# Mutating a nanobody against a Helicobacter Bro-N protein

The target is a Bro-N domain-containing protein from Helicobacter, possibly just one domain of it: MQLQVFNHKDLGQVRVIGDNENPLFCLRDICEVLEIGNVSDVKNAINREFEGGVDLIYPIQDSLGRTQQATFITEPQLYFVLMRSDKPKAKPFRQWVVNEVLPSC

The starting nanobody, numbered sequentially along its chain: QVQLVESGGGLVQAGGSLRLSCVVSGSYSRILILGWYRQAPGKQRELVAAIILDRHIMYVDSVKGRFTISKDNAKKTVYLQMNSLKPEDTADYFCNLMGLSGDADDVWGQGTQVTVSS

Here is the predicted structure of the unmutated complex.
Amino acid sequence: MQLQVFNHKDLGQVRVIGDNENPLFCLRDICEVLEIGNVSDVKNAINREFEGGVDLIYPIQDSLGRTQQATFITEPQLYFVLMRSDKPKAKPFRQWVVNEVLPSC
Amino acid sequence: QVQLVESGGGLVQAGGSLRLSCVVSGSYSRILILGWYRQAPGKQRELVAAIILDRHIMYVDSVKGRFTISKDNAKKTVYLQMNSLKPEDTADYFCNLMGLSGDADDVWGQGTQVTVSS
Repeated sequence: MQLQVFNHKDLGQVRVIGDNENPLFCLRDICEVLEIGNVSDVKNAINREFEGGVDLIYPIQDSLGRTQQATFITEPQLYFVLMRSDKPKAKPFRQWVVNEVLPSC
Repeated sequence: QVQLVESGGGLVQAGGSLRLSCVVSGSYSRILILGWYRQAPGKQRELVAAIILDRHIMYVDSVKGRFTISKDNAKKTVYLQMNSLKPEDTADYFCNLMGLSGDADDVWGQGTQVTVSS
């Protein structure tokens, strides 16, 4: 799978693997955009809702060049997180993903 | 512009059933999420059920097994079948659409009142 990195001047960075039809989004990046400090709470909410839960883990490089294992979520799981969020960036982030990120995959 | 019109609310005794309808009209390209929300007096609006990407159906725990969301693409209508109704289901019910473009994104209906008496 090819890792793609998308940058938005106001929202930040999101790492995506897969393709337009089956994209996977780095969960930590989503939480950073939304300013959510507790990634585990988001994971738990997804696990309660989705059969199979959050179990997509892929190696990526961190900012220091170290290989880290990162959790990725599916497009339905992303929209689940965003539709439940009261964070002001949730709507512009969804719009950015749908209108710019996904078409570029 | 996209408009949502809910109907089917009313007064029903506990244990009864209602079917809510939400007709989607106007010009839109793609719908990502169709959902039903509810708001009881003095409470925050909460999600009840949603269809995500025309594939994943979700429910809040308190309605699982009692409520069913569905849609009829030919009629551009989303339904909420509510069975085994309880007094705590009393609320205003709102249809919500999140779409691809700004005109069809985060659109709300005016709501339909459901009152469940004991």

All structures here are models, and the effects on binding are predictions that no experiment has tested.

## 1. What does His56Ile do in the binder's CDR2?

Computed binding goes down sharply. His56 forms a hydrogen bond with the target's Glu49 and rests against its Phe50. Isoleucine has no polar group to offer a carboxylate, which may be the trouble, although the mutant cannot be placed reliably enough to tell. The starting sequence remains the working design.

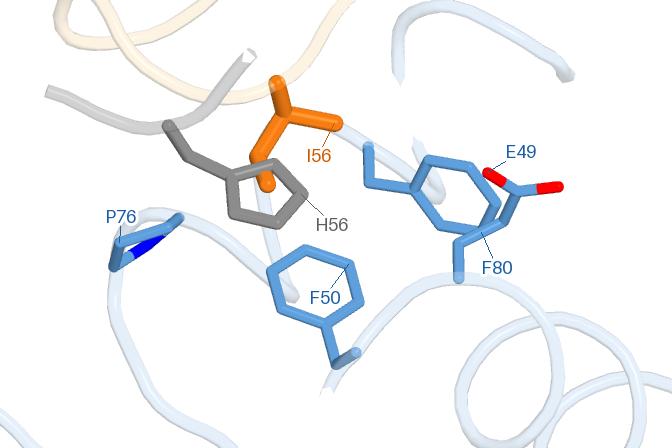
His56Ile near the target's Glu49, Phe50, Pro76 and Phe80, with the old side chain gray, the new one orange and target residues blue. In every panel, a dashed line is a polar contact in that particular model; the text goes by what most predictions agree on, which may be fewer bonds.

## 2. How does CDR2 respond to Ile52Ser with Leu53Phe?

The pair is far inferior by the score and is dropped. Ile52 lies against a hydrophobic patch of the target, made of Pro76, Tyr79, Phe80 and Met83, while Leu53 meets Glu75, Pro76 and Tyr79. Serine removes nonpolar surface and phenylalanine adds bulk. Either could spoil the fit, and the model yields no dependable arrangement to inspect.

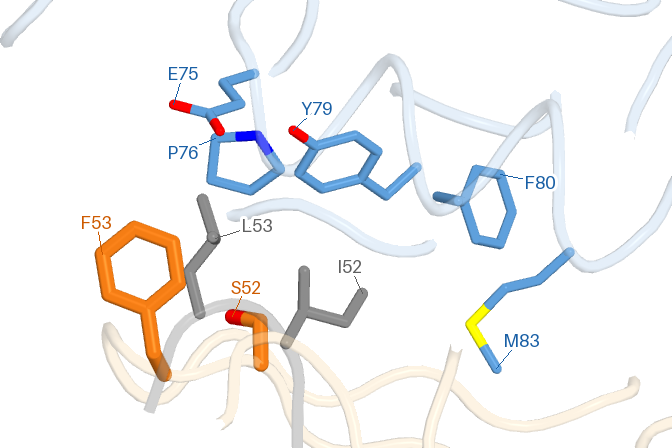
Ile52Ser and Leu53Phe with the target's Glu75, Pro76, Tyr79, Phe80 and Met83.

## 3. What comes of combining Met58Glu and Leu100Ile?

They are predicted to destabilize the complex greatly, so neither is kept. Met58, in CDR2, touches the target's Glu49 and Phe80. Glutamate touches Phe50 instead, and the binder's His56 loses its hydrogen bond to Glu49. In CDR3, residue 100 reaches the target's Val98 before and after. Repulsion between Glu58 and Glu49 is plausible, but this step cannot separate the mutations.

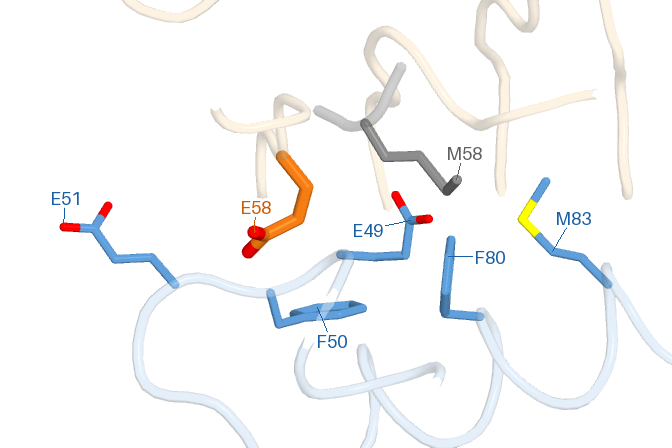
Met58Glu among the target's Glu49, Phe50, Phe80 and Met83.

## 4. And Leu100Ile by itself?

Computed binding is essentially unchanged. Leucine sits against the target's Val98, whereas isoleucine only grazes Val98 and Asn99, and the looser contact seems to matter little. That points to Met58Glu as the likely cause of the loss in step 3. The working design keeps Leu100.

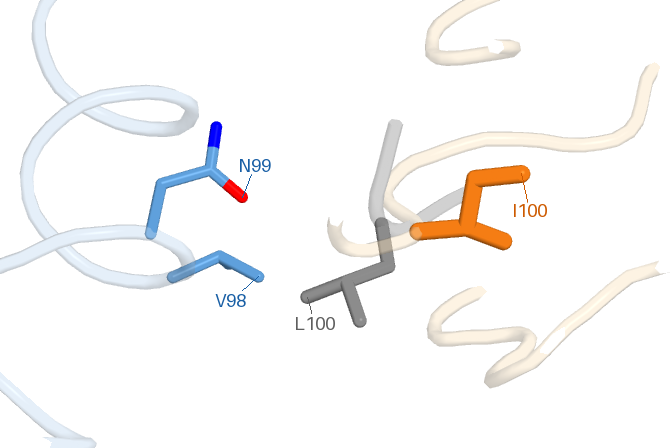
Leu100Ile beside the target's Val98 and Asn99.

## 5. Does Ile52Arg suit CDR2?

No, it is predicted to destabilize the complex severely, and Ile52 stays. The mutant has no trustworthy placement on the target. A long, charged side chain is probably a poor match for the nonpolar surface that isoleucine covers, from the target's Pro76 to its Met83.

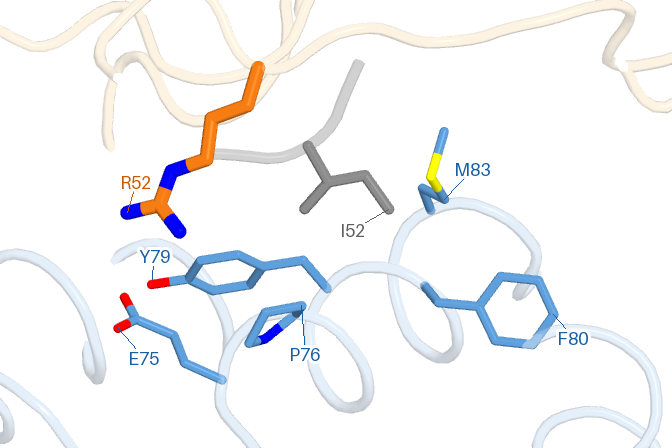
Ile52Arg laid onto the earlier design's pose, with the target's Pro76, Tyr79, Phe80 and Met83.

## 6. What happens with Ile33Phe in CDR1?

By the score it is much inferior, and it is discarded. Ile33 touches the target's Tyr79 and Met83, but phenylalanine keeps only Met83. Elsewhere, the binder's His56 loses its hydrogen bond to the target's Glu49, and the binder's Asp61 comes near that same negative charge. The ring may be too large, shifting the whole binder.

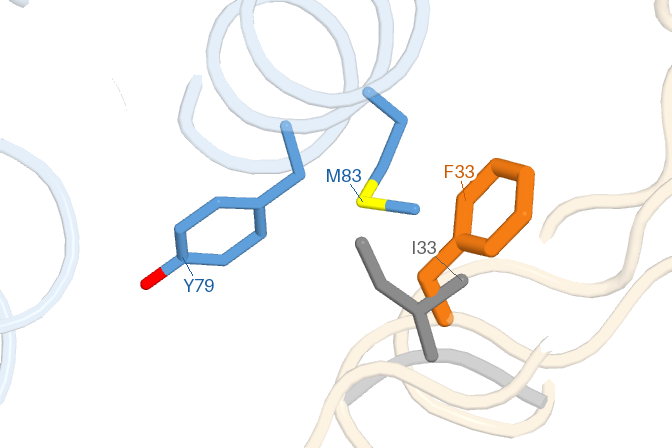
Ile33Phe next to the target's Tyr79 and Met83.

## 7. How does Ile52Phe fare?

Computed binding goes down steeply, and the working design is unchanged. Phenylalanine is hydrophobic, like the target's Pro76, Tyr79, Phe80 and Met83 around Ile52, yet the model finds no convincing way to dock it. A broad, rigid ring may simply not fit there.

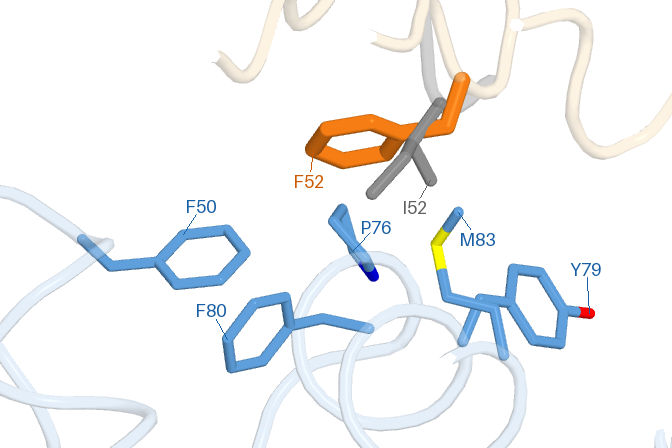
Ile52Phe superimposed on the earlier design's pose, near the target's Pro76, Tyr79, Phe80 and Met83.

## 8. What about Ile52Met?

This too is far inferior by the score, with the binder's position again uncertain. Methionine is nonpolar, flexible and close to isoleucine in volume, but it is unbranched. Taken together, the mutations here suggest that the target's patch around Tyr79 and Phe80 favors isoleucine's compact, branched shape. Ile52 is retained.

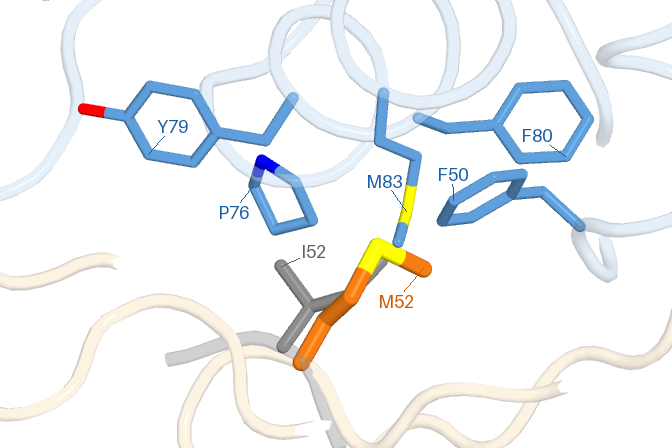
Ile52Met with the target's Pro76, Tyr79, Phe80 and Met83.

## 9. What is the effect of Arg55Thr plus Gly99Ala?

Computed binding goes up, and both mutations enter the working design. The contacts do not explain why. In CDR2, residue 55 only brushes the target's Pro76 either way. In CDR3, Gly99 skims the target's Arg94, and alanine makes no lasting contact. Alanine might stiffen the loop, or losing a long, mobile arginine might help, but neither is tested alone.

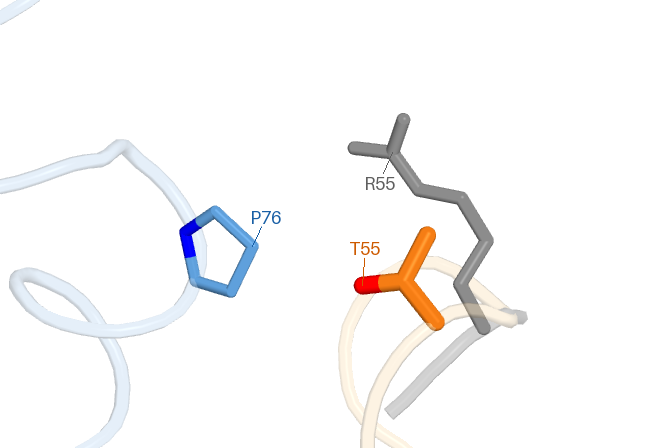
Arg55Thr beside the target's Pro76.

## 10. How does CDR3 take Met98Trp and Leu100Tyr?

The two are predicted to stabilize the complex, and both are carried forward. Met98 touches only the target's Arg94, while tryptophan also reaches Leu82 and Met83. Tyr100 lies against the target's Val98, as leucine did. The broad indole ring plausibly covers more hydrophobic surface, though the gain can be credited only to the pair.

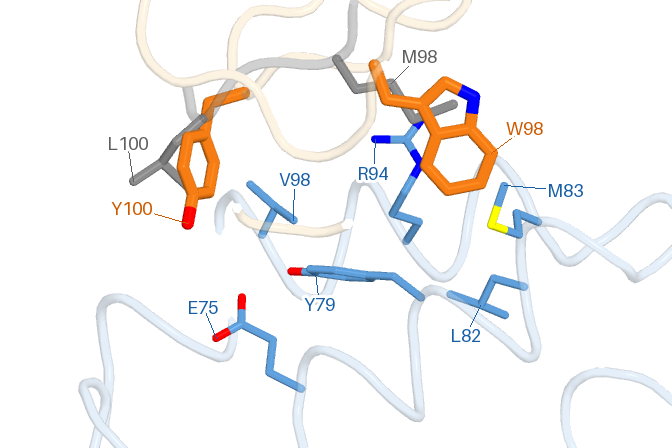
Met98Trp and Leu100Tyr with the target's Tyr79, Leu82, Met83, Arg94 and Val98.

## 11. Where do Ile33His and Asp105Asn lead?

The result is inferior by the score and is set aside. Histidine keeps the contact that Ile33 now makes with the target's Met83, but brings a polar ring to it. In CDR3, Asp105 forms a salt bridge with the target's Arg94 and a hydrogen bond with Gln95. Neutral asparagine trades both for a backbone hydrogen bond with Arg94. Either change could contribute.

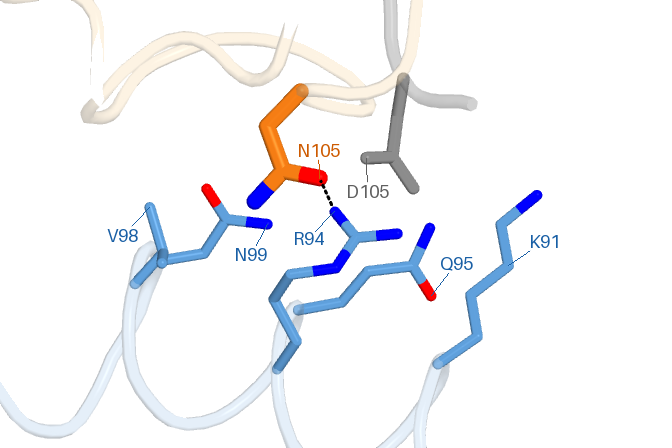
Asp105Asn near the target's Lys91, Arg94 and Gln95.

## 12. Can His56Tyr serve in CDR2?

Computed binding goes down, so His56 stays. Tyrosine still leans on the target's Phe50 but loses histidine's hydrogen bond and close contact with Glu49. The binder's Lys64 now forms a salt bridge with Glu49, while its Asp61 brings a like charge nearby. The new charge pair apparently does not make up for the rest.

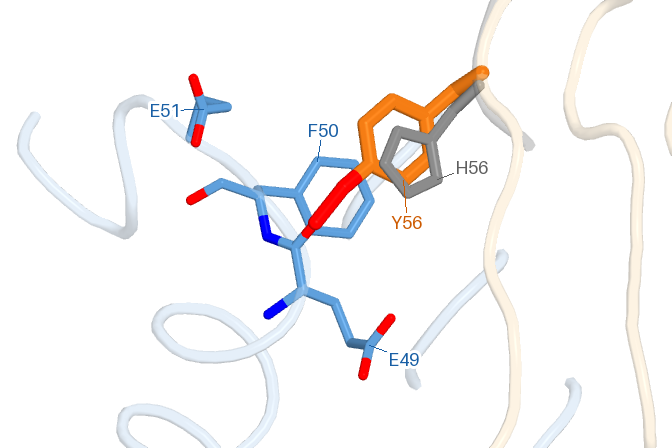
His56Tyr by the target's Glu49, Phe50 and Glu51.

## 13. What if Asp105Ser accompanies His56Tyr?

This combination is predicted to destabilize the complex strongly and is rejected. Here tyrosine does hydrogen-bond to the target's Glu49, including its backbone, and touches Phe50. The binder's Lys64 again pairs with Glu49. However, Ser105 gives up the links to the target's Arg94 and Gln95 and holds nothing steadily, and the binder's Met58 leaves the target's Met83. Since His56Tyr alone costs less, losing the aspartate probably deepens the drop.

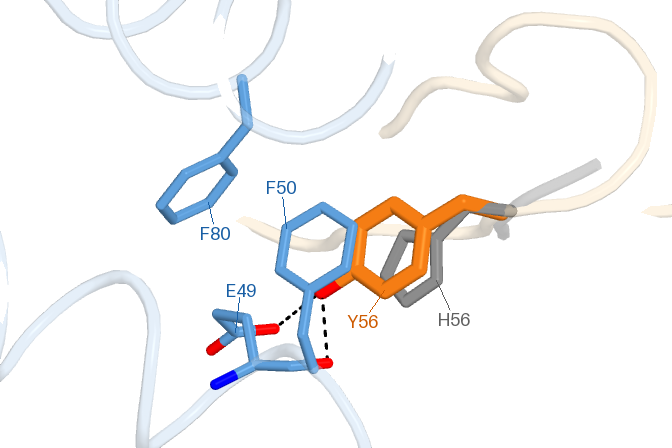
His56Tyr with the target's Glu49, Phe50 and Phe80.

## 14. What do Ile33Gly and Tyr100Leu do together?

Computed binding goes down a long way, and neither is adopted. Glycine hardly reaches the target's Met83, while Leu100 maintains contact with its Val98. The binder seems to resettle: its Tyr37 hydrogen-bonds to the Met83 backbone, its Leu47 meets the target's Arg84, and its His56 leaves Glu49 for Pro76. Its Met58 also loses Met83. A gap at position 33 could cause this, but the mutations are not separated.

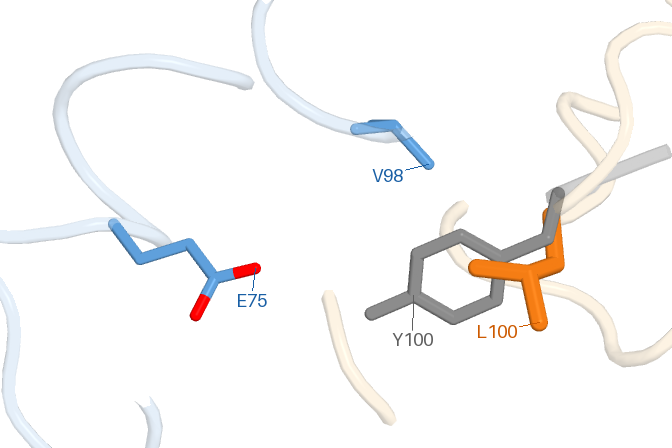
Tyr100Leu near the target's Glu75 and Val98.

## 15. How do Met58Lys and Asp105Phe perform?

They are far inferior by the score, leaving the working design as it is. Lys58 keeps contact with the target's Glu49 and Phe80, exchanges Met83 for Phe50, and hydrogen-bonds to the Glu49 backbone. Phe105 loses the bonds to the target's Arg94 and Gln95 and finds no stable partner. The binder's Asp106 takes up a salt bridge with Arg94, and its Ala104 meets the target's Val98 and Asn99. This rearrangement evidently does not compensate, though either mutation may be responsible for the drop.

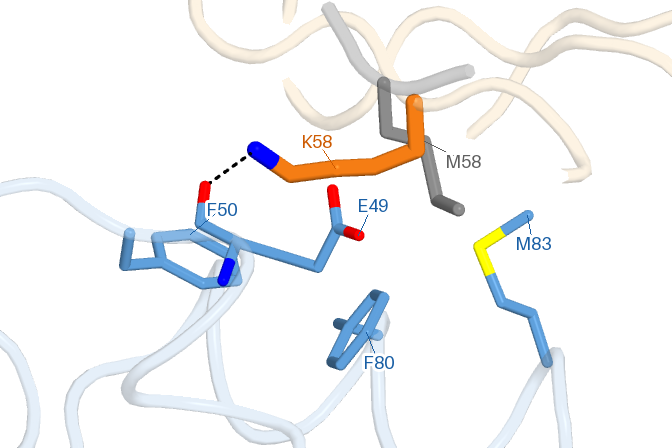
Met58Lys among the target's Glu49, Phe50, Phe80 and Met83.

## 16. What does Ile33Val change in CDR1?

It is superior by the score and joins the working design. Ile33 touches the target's Met83, whereas valine, one carbon smaller, touches Tyr79. The binder's Asp106 gains close contact with the target's Lys91, and its Met58 moves off Met83. With phenylalanine, histidine and glycine all appearing in inferior designs, a small, branched, nonpolar side chain seems to seat the binder best.

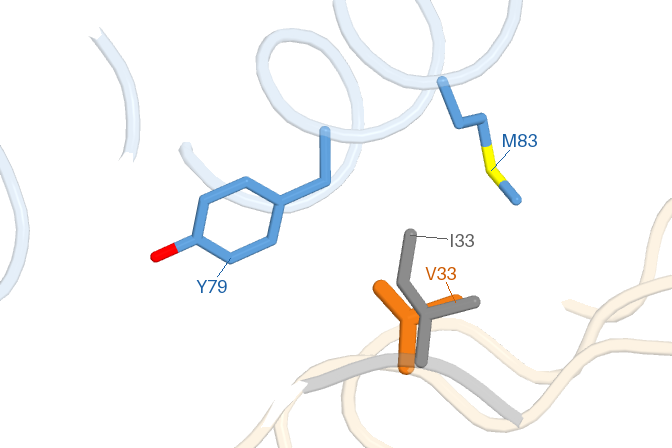
Ile33Val beside the target's Tyr79 and Met83.

## 17. With Val33 in place, how does His56Tyr behave?

It is predicted to destabilize the complex, and histidine remains. Tyrosine touches the target's Phe50 and Pro76 but lets go of Glu49, which pairs with the binder's Lys64. As in step 12, that salt bridge appears not to replace what histidine provides.

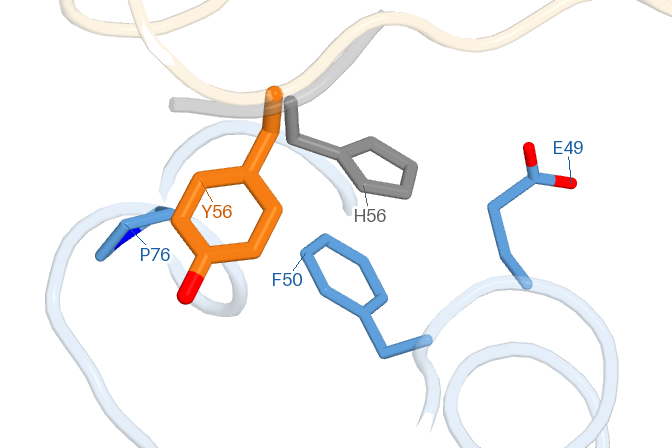
His56Tyr with the target's Glu49, Phe50 and Pro76.

## 18. What follows from Thr55Phe with His56Met?

Computed binding goes down markedly, and the pair is not kept. Phe55 rests on the target's Pro76, which threonine only grazes. Met56 keeps the target's Phe50 but loses Glu49, as does the binder's Met58. The binder's Lys64 and Asp61 both approach Glu49, one attracting and one repelling. The lost histidine is a likely cause, although Phe55 may share in it.

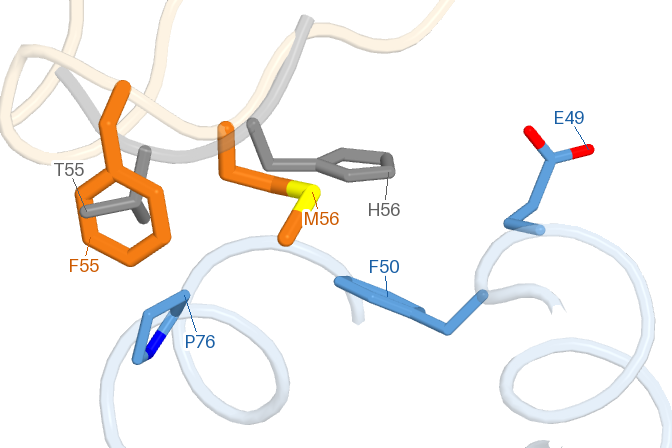
Thr55Phe and His56Met near the target's Glu49, Phe50 and Pro76.

## What does this target want from a binder?

The best design is the one from step 16, carrying Ile33Val, Arg55Thr, Met98Trp, Gly99Ala and Leu100Tyr. It is far superior to the start by the score, and its interface is modeled with confidence.

Its sequence: QVQLVESGGGLVQAGGSLRLSCVVSGSYSRILVLGWYRQAPGKQRELVAAIILDTHIMYVDSVKGRFTISKDNAKKTVYLQMNSLKPEDTADYFCNLWAYSGDADDVWGQGTQVTVSS

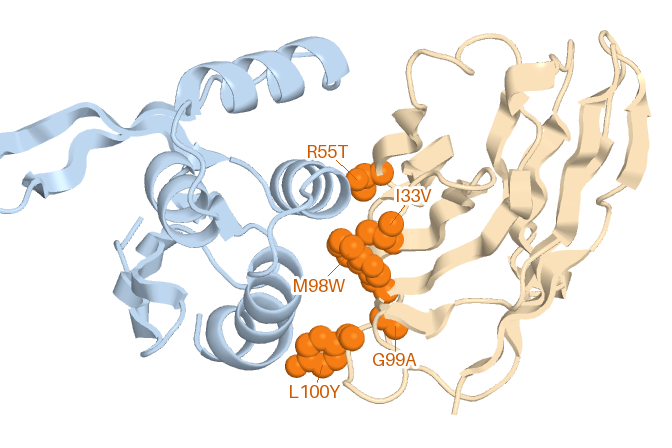
The final complex, with the target pale blue, the binder pale orange and the side chains that differ from the start as orange spheres.

The predictions favor closely fitted hydrophobic side chains over the target's helical surface at Pro76, Tyr79, Phe80, Leu82 and Met83. On the binder, that means isoleucine at 52, where even methionine scores far lower, and valine at 33. The binder's Leu32, Leu47, Ala50 and Leu53 complete this contact, though none is mutated alone. Larger aromatics are favored as a pair in CDR3, with Trp98 spanning the target's Tyr79, Leu82, Met83 and Arg94, and Tyr100 on its Val98. Thr55 and Ala99 are also favored together, despite making little contact.

Around that center, the models prefer specific polar partners. The binder's His56 hydrogen-bonds to the target's Glu49 while resting on Phe50, with neutral Met58 alongside. Its acidic Asp105 holds the target's Arg94 and Gln95, and its Asp106 pairs with Lys91.

The predictions argue against reshaping Ile52, putting a ring at 33 or replacing His56. On evidence from paired mutations, they also disfavor glycine at 33, a charge at 58 and removal of the charge at 105. New salt bridges and hydrogen bonds appear in several inferior designs, so judge each added contact by what it displaces.